A patch of exposed hydrocarbon bordered by charged groups poses a double problem: a binder has to cover the greasy side chains closely enough to displace water, without stranding polar groups where they have no partner. That is the problem here, on a DUF4878 domain-containing protein from Bacteroidota.

The target sequence is: MNKLKHLLLVSLIIPFMMSCSSKRSPEATVEAFVEAVNSRNWDEAKALSSEESAATINILSGFGSEGDGEVISIDINEEATKITGDTAAVSGKDQNNMEMVYELIMEDGQWKVHVPMDKMFGGSMEK

The starting design, a 63-residue minibinder with two helices, is: SKEEIESKMEFALMFIIVAIDMINELLEENPDDEENIKEIKQLIKALKVLLDKYEELEKEAQQ

Computed backbone of the complex, before any changes:
């Protein structure tokens, strides 16, 4: 009787732990996001970003339709990646050789690029 | 630098213009659709942030 209860508990724990460990890294998520933006694949860019980022991605897509042609990039410094619970920061040099930080949050068991409009301009805390 | 501040202001203005255009498109498409209203609310929140940042940058440019 007690062995059956322990088997049920273990079987519930194992799937939960495997689900939590089966995600792409924050760095890989940022690379995929940059590629999606460069390819003008806005559906993929939104899929790789948080729900709160949707307005930002939609606004960015308005510029992409004009064909400005700038290619974005990030040369990721993996040693600078910081993960704190459900948030992450991926750092590197952008296409202009300037420091860039992508913030990510965990949504639905996946790392998502987090670029709500308030983060784009230094995080003004507005009601 | 003044050039950096002015560049950020121009960037914010471009975002504001696109956000307003998207709100207008959603209103023309179907103003009663709940998903369109949700998107409009998100764009209005983004506009408030952009306008607040624009004002902040104007004050910095005058210093």
């Amino acid at each position: 009787m007690n062995k059956l209860k322990h088997l049920l508990l273990v079987s519930l724990i194992i799937p939960f732990m495997m689900s939590c460990s089966s995600k792409r890294s924050p760095e890989a998520t940022v690379e995929a996001f940059v590629e999606a933006v460069n390819s003008r694949n806005w559906d993929e860019a939104k899929a790789l970003s948080s729900e709160e980022s949707a307005a930002t991605i939609n606004i960015l897509s308005g510029f992409g339709s004009e064909g400005d042609g700038e290619v974005i990039s990030i040369d990721i410094n993996e040693e600078a990646t910081k993960i704190t619970g459900d948030t992450a920061a991926v750092s590197g040099k952008d296409q202009n050789n300037m420091e860039m930080v992508y913030e990510l949050i965990m949504e639905d068991g996946q790392w998502k690029v987090h670029v709500p409009m308030d983060k784009m301009f230094g995080g003004s805390m507005e009601k | 630098s003044k050039e950096e501040i002015e560049s950020k202001m121009e960037f914010a203005l471009m975002f504001i213009i696109v956000a307003i255009d998207m709100i207008n498109e959603l209103l023309e498409e179907n103003p009663d659709d709940e998903e369109n209203i949700k998107e409009i609310k998100q764009l209005i929140k983004a506009l408030k942030v952009l306008l607040d940042k624009y004002e902040e940058l104007e004050k910095e440019a005058q210093q």

On the target, Ala55, Ile59, Leu60 and Met117 sit in helices and Phe63, Met120 and Phe121 in loops, with the polar Glu51, Asn58 and Asp118 nearby. Every structure and binding effect below is a computed estimate, plausible but never measured.

The first mutant, M14E with M22N in binder helix 1, is expected to bind about as well as the starting design. Neither molecule has a reliably predicted position on the target, so there are no contacts to interpret for these two methionine-to-polar exchanges. The starting sequence remains the working design.

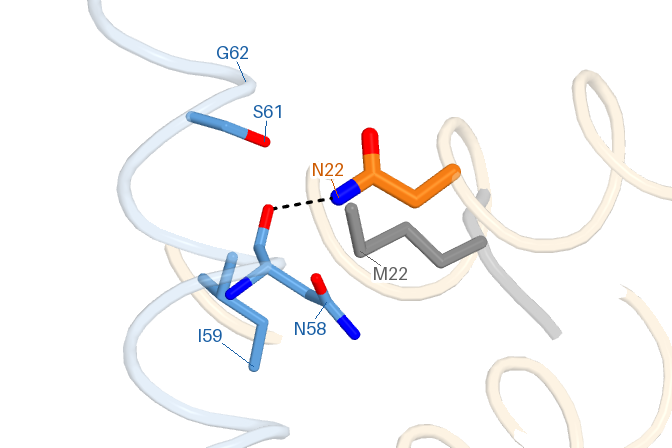
M22N near target Asn58, Ile59, Ser61 and Gly62, with the old side chain gray, the new one orange and target residues blue. Here and below, any dashes link polar atoms that lie close in one sampled model; the discussion ignores those that don't recur across predictions.

Judged against the working design, the mutant carrying F11M and L43M has a firmer predicted hold. A defined complex now appears, with binder Met11 in helix 1 against target Phe121, and binder Met43 in helix 2 against target Ala55 and Ile59. Flexible methionines may settle more easily onto this surface, though neither substitution can be credited alone. Both are carried forward.

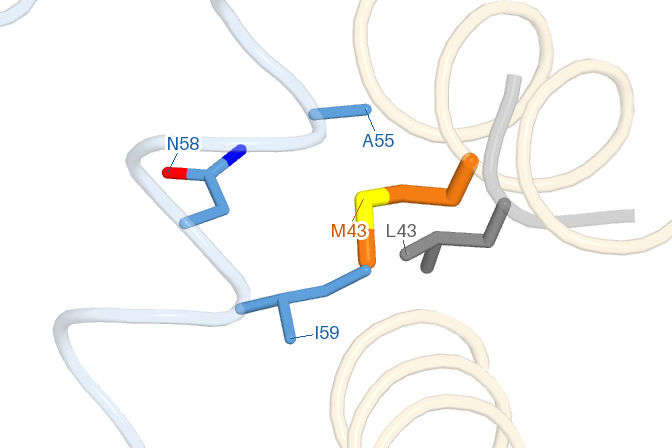
L43M beside target Ala55, Asn58 and Ile59.

With A12I, M14E and D52R in place, predicted binding rises. Binder residue 12 touches target Phe121 before and after, and the larger isoleucine may cover more of the ring. Binder Glu14 keeps the methionine's contact with target Phe63, presumably through its methylene groups, while binder position 52 has no lasting contact as either residue. All three substitutions enter the working design.

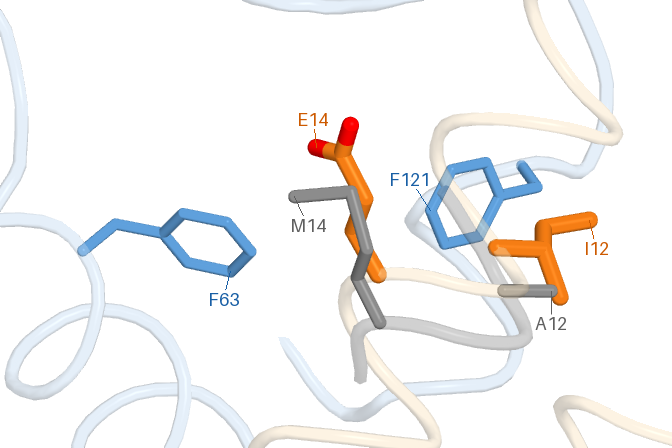
A12I and M14E with target Phe63 and Phe121.

After K8N, I12Q and L50F, binding is predicted to be greatly reduced, and the mutant cannot be placed with confidence. In the working design, binder Ile12 and Leu50 both meet target Phe121, Leu50 also meets target Met117, and binder Lys8 only grazes the site. An amide at 12 could spoil this nonpolar cluster, or a rigid ring at 50 could crowd it.

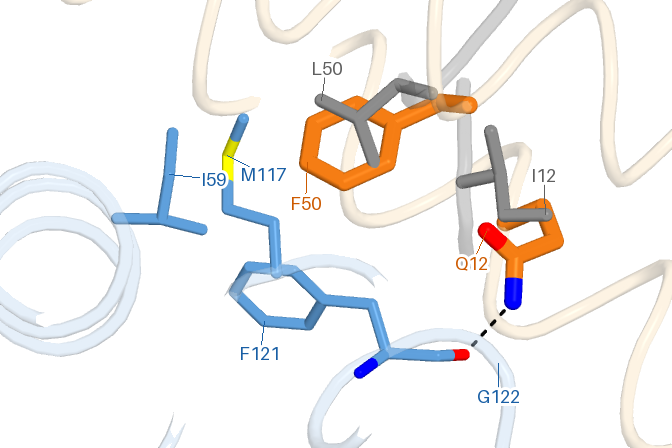
L50F and I12Q among target Ile59, Met117, Phe121 and Gly122.

Between the working design and the mutant with F15W and L50A, the better predicted binder is the working design, by far. Binder Phe15 spans the patch, touching target Ile59, Phe63, Met117 and Phe121, and binder Leu50 shares the last two. The mutant has no dependable binding mode. Tryptophan may be too bulky for so central a seat, and alanine may leave a hollow beside it.

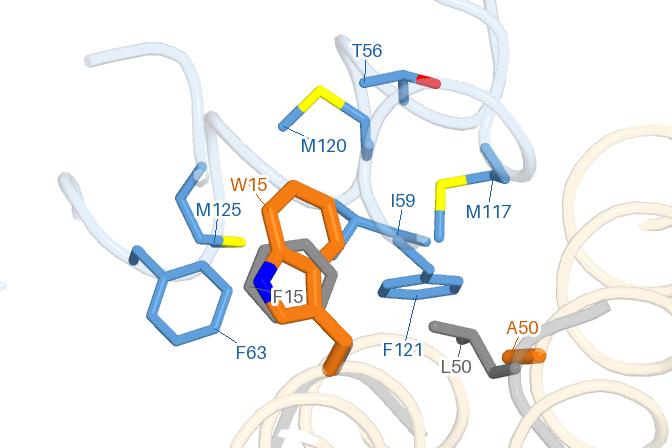
F15W and L50A with target residues including Ile59, Phe63, Met117 and Phe121.

For the K8H, A19S and M43R mutant, the modelled interface binds much worse and loses its defined arrangement. Binder Ala19 and Met43 had both rested on target Ile59, whereas binder Lys8 was marginal. Burying a hydroxyl or a guanidinium against hydrocarbon means stripping off water for little return, which is a plausible cause here.

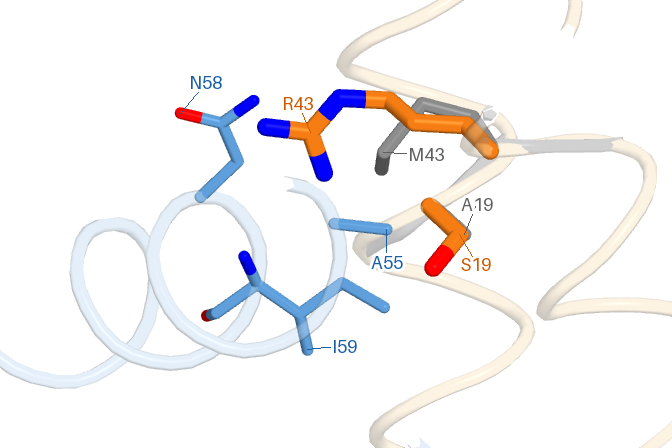
M43R and A19S near target Ala55, Asn58 and Ile59, with the mutant superimposed on the earlier design's pose.

The mutant with M22L, E35A and V49T is predicted to bind more avidly than the working design. Binder Leu22 inherits the contacts with target Asn58 and Ile59, binder Thr49 those with target Met117 and Asp118, and binder position 35 makes no steady contact either way. The binder's unchanged Lys53 now also reaches target Phe121. Leucine may fit more snugly, and threonine may suit a half-polar border, but the contacts do not single out a cause. All three are kept.

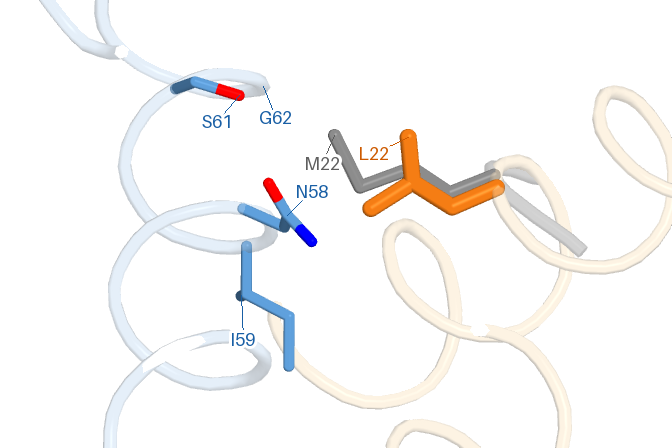
M22L beside target Asn58, Ile59, Ser61 and Gly62.

Set against the working design, the K8M and K53E mutant has a far looser predicted hold. Binder Lys53 had hydrogen-bonded to the backbone of target Asp118 and Met120 while lying against Asp118 and Phe121; Glu53 keeps no stable contact. A carboxylate cannot donate hydrogen bonds to backbone carbonyls, and the target's aspartate probably repels it. At binder position 8, the contact with target Phe121 also fades to a graze, so the loss may be shared.

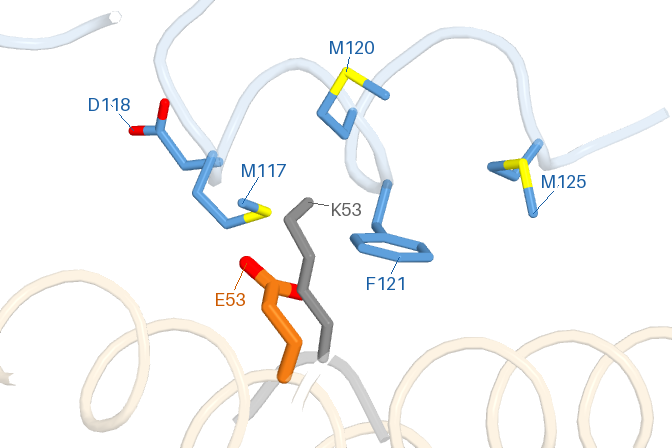
K53E with target residues including Asp118, Met120 and Phe121.

With K8Y, F15V and A19N in place, predicted binding falls steeply, leaving no trustworthy complex. Valine is probably too short to replace binder Phe15, whose reach in the working design now includes target Leu60. Asparagine puts a larger, polar group where binder Ala19 met target Ile59, and tyrosine alters the residue at binder position 8 that leaned on target Phe121. Any of these could contribute.

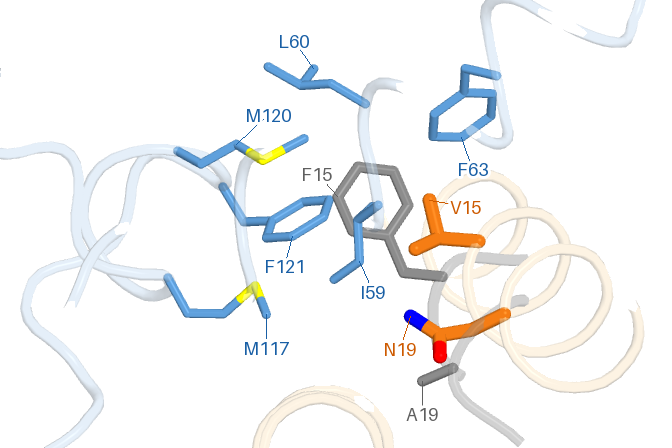
F15V and A19N facing target residues including Ile59, Leu60, Phe63 and Phe121.

Binding after I12D and F15L is expected to be much weaker, and the binder's placement becomes uncertain. Aspartate brings a charge to the spot where binder Ile12 covered target Phe121. Leucine keeps binder position 15 hydrophobic but lacks the broad ring that bridged target Phe63 and Phe121. With the aspartate alongside, we cannot tell whether leucine alone would be tolerated.

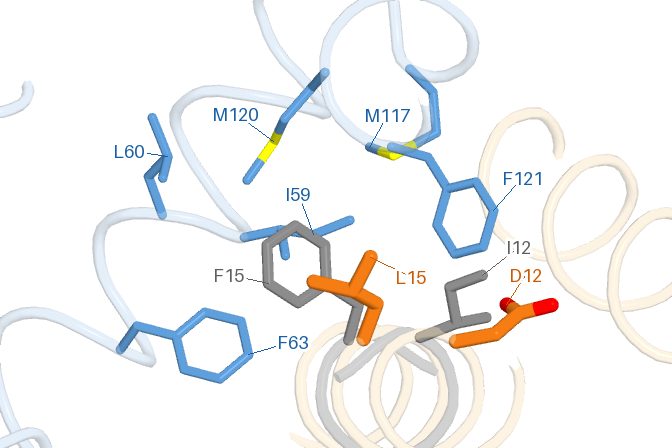
F15L and I12D with target residues including Ile59, Phe63, Met117 and Phe121.

Of the working design and the mutant with E14Q and V18S, the prediction strongly prefers the working design. Binder Gln14 still lies against target Phe63, but Ser18 only brushes target Ile59 and Phe63, which binder Val18 had covered. That lost nonpolar contact seems the likelier cause. A new hydrogen bond from binder Glu39 to target Asn58 does not rescue the mutant.

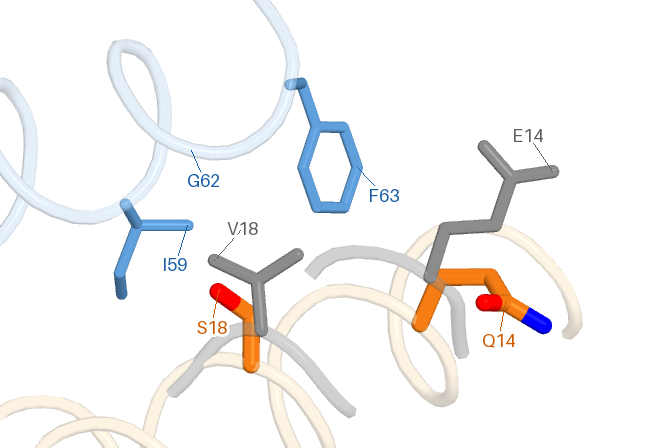
V18S and E14Q beside target Ile59, Gly62 and Phe63.

For E39V, M43A and K53P together, the interface is computed to bind far worse, with no settled geometry. Proline removes the binder Lys53 side chain that bonded to the target backbone, and it may distort helix 2. Alanine probably falls short of target Ala55 and Ile59, which binder Met43 reached. Binder Glu39 had only skimmed target Asn58.

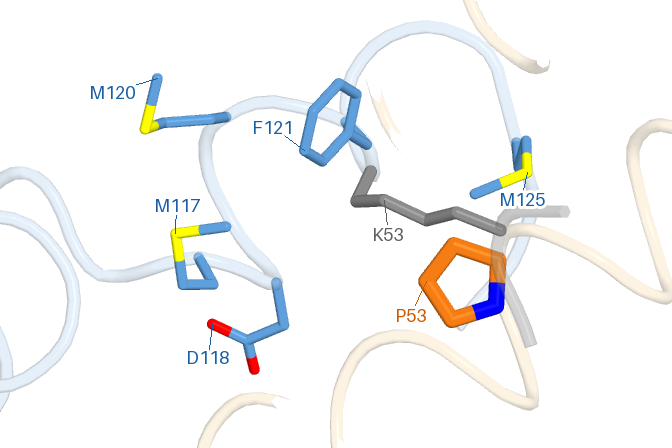
K53P near target Met117, Asp118, Met120 and Phe121.

The Q42I, A46S and K53H mutant is predicted to bind much less avidly than the working design, and it finds no convincing position. Histidine is shorter than lysine and mostly neutral, so it may miss the backbone of target Asp118 and Met120. Serine adds a hydroxyl where binder Ala46 sat against target Met117, another possible cost. Binder Gln42 had made only glancing contact with target Glu51, Ala54 and Ala55.

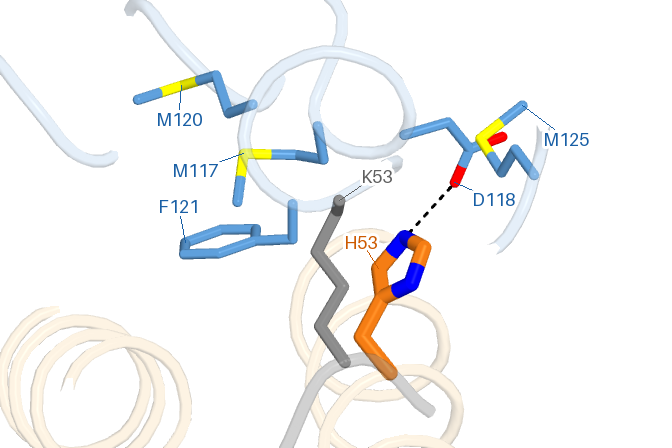
K53H beside target Met117, Asp118, Met120 and Phe121.

Compared with the working design, the mutant with L50I, K53R and E56R has a much looser modelled hold, and its orientation is unresolved. Isoleucine branches nearer the backbone than binder Leu50 and may fit target Met117 and Phe121 poorly. Arginine keeps the charge of binder Lys53 but changes its hydrogen-bonding geometry. Binder Glu56 had scarcely reached target Met125. In this combination, keeping a hydrophobe at 50 and a cation at 53 is not enough.

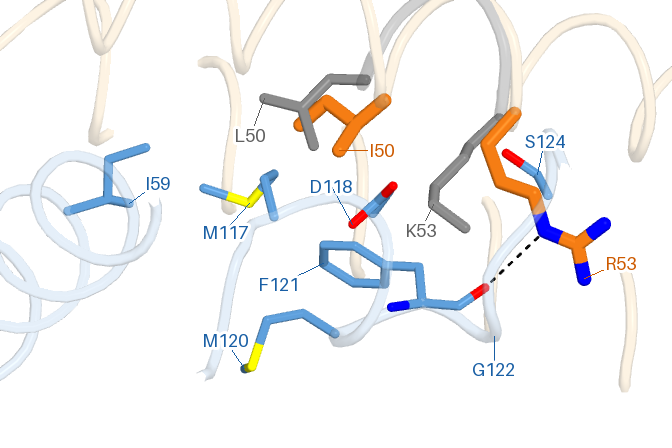
K53R and L50I with target residues including Met117, Asp118, Met120 and Phe121.

With V18I and M43L in place, predicted binding stays about level. Binder Ile18 keeps target Ile59 and Phe63 and adds Gly62, while binder Leu43 meets target Ala55 and Ile59 as methionine did. Elsewhere, binder Lys53 loses its hydrogen bond to target Asp118 and its contact with Phe121. Gains and losses may cancel, and the pair is not adopted.

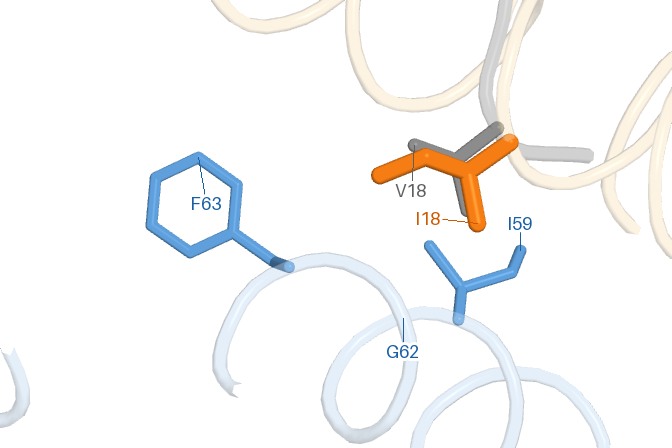
V18I with target Ile59, Gly62 and Phe63.

Binding after I16M and M43L is predicted to improve. Binder Leu43 again takes over the contacts with target Ala55 and Ile59, and binder position 16 has no persistent target contact before or after, so the contacts do not explain the gain. Since M43L gave no net benefit alongside V18I, it cannot simply be given the credit. Both substitutions join the working design.

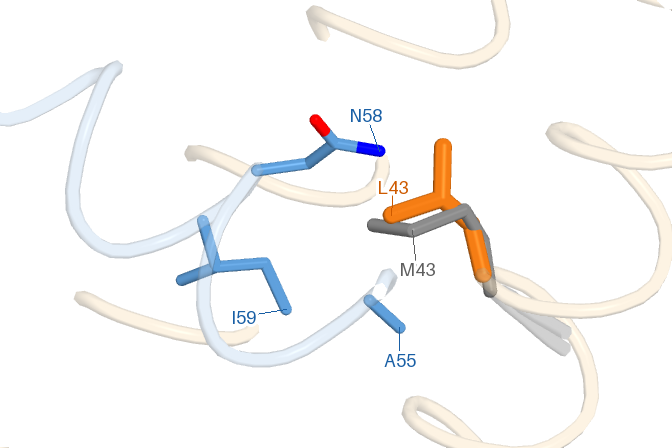
M43L beside target Ala55, Asn58 and Ile59.

Between the working design and the L22D, Q42N and K53L mutant, the working design is expected to bind far better; the mutant has no reliable docking arrangement. Aspartate places a charge where binder Leu22 lay on target Asn58 and Ile59, and a leucine side chain cannot supply the hydrogen bonds of binder Lys53. Either seems a likelier cause than shortening the binder's peripheral Gln42.

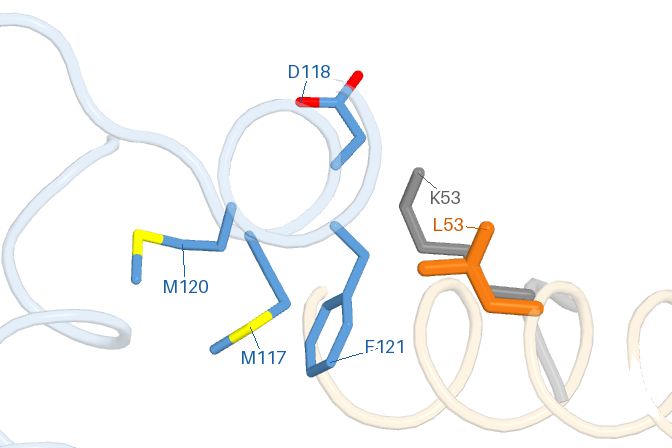
K53L near target Met117, Asp118, Met120 and Phe121.

For the D33A and I44E mutant, the modelled interface binds much as before. Binder position 33, in the loop, and position 44, in helix 2, have no steady target contact in either form, which probably explains the tolerance. Binder Glu39 gains a hydrogen bond to target Asn58 without evident benefit, and the working design stands.

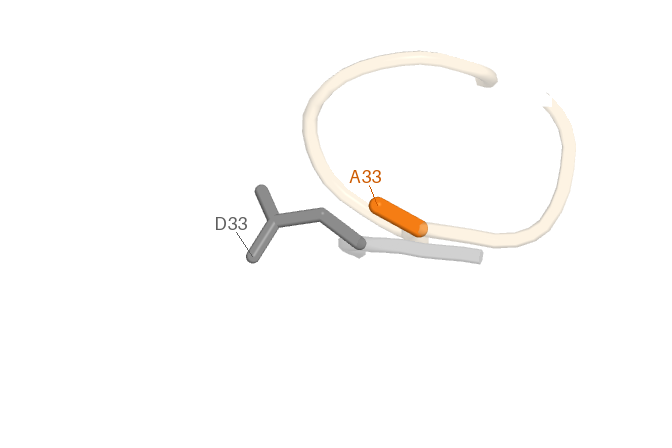
D33A on the binder, with no target residue near enough to be drawn.

The best design overall is therefore the one that took up I16M and M43L: SKEEIESKMEMILEFMIVAIDLINELLEENPDDEANIKEIKQLIKALKTLLRKYEELEKEAQQ

It differs from the start by F11M, A12I, M14E, I16M, M22L, E35A, V49T and D52R, with position 43 back at leucine. It is predicted to bind far better than the starting design, through a confidently modelled interface.

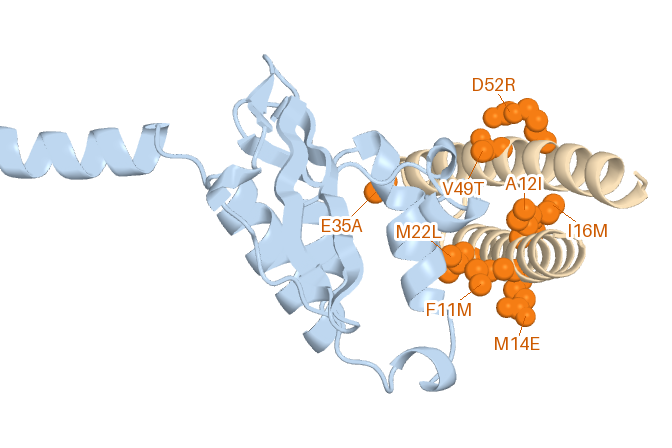
The whole final complex, with the target pale blue, the binder pale orange and side chains that differ from the start as orange spheres.

For this target, the predictions favor a close-fitting nonpolar face built from both binder helices. At its center, the ring of binder Phe15 spans target Ile59, Phe63, Met117 and Phe121. Around target Ile59, they favor medium-sized hydrophobes at binder positions 18, 22 and 43 and a small alanine at 19. Around target Met117 and Phe121, they favor binder Met11, Ile12, Ala46 and Leu50. Polar side chains suit the rim, where binder Glu14 and Thr49 lie against the target and binder Lys53 hydrogen-bonds to the backbone of target Asp118 and Met120. Binder Lys38 also forms a salt bridge with target Glu51, though its value is untested.

The predictions disfavor mutants that put polar or charged groups into the nonpolar face, change the size or shape of binder Phe15 or Leu50, or replace binder Lys53, even with arginine. Because every mutant carries several substitutions, these preferences are inferred from recurring patterns and are less certain for any single position.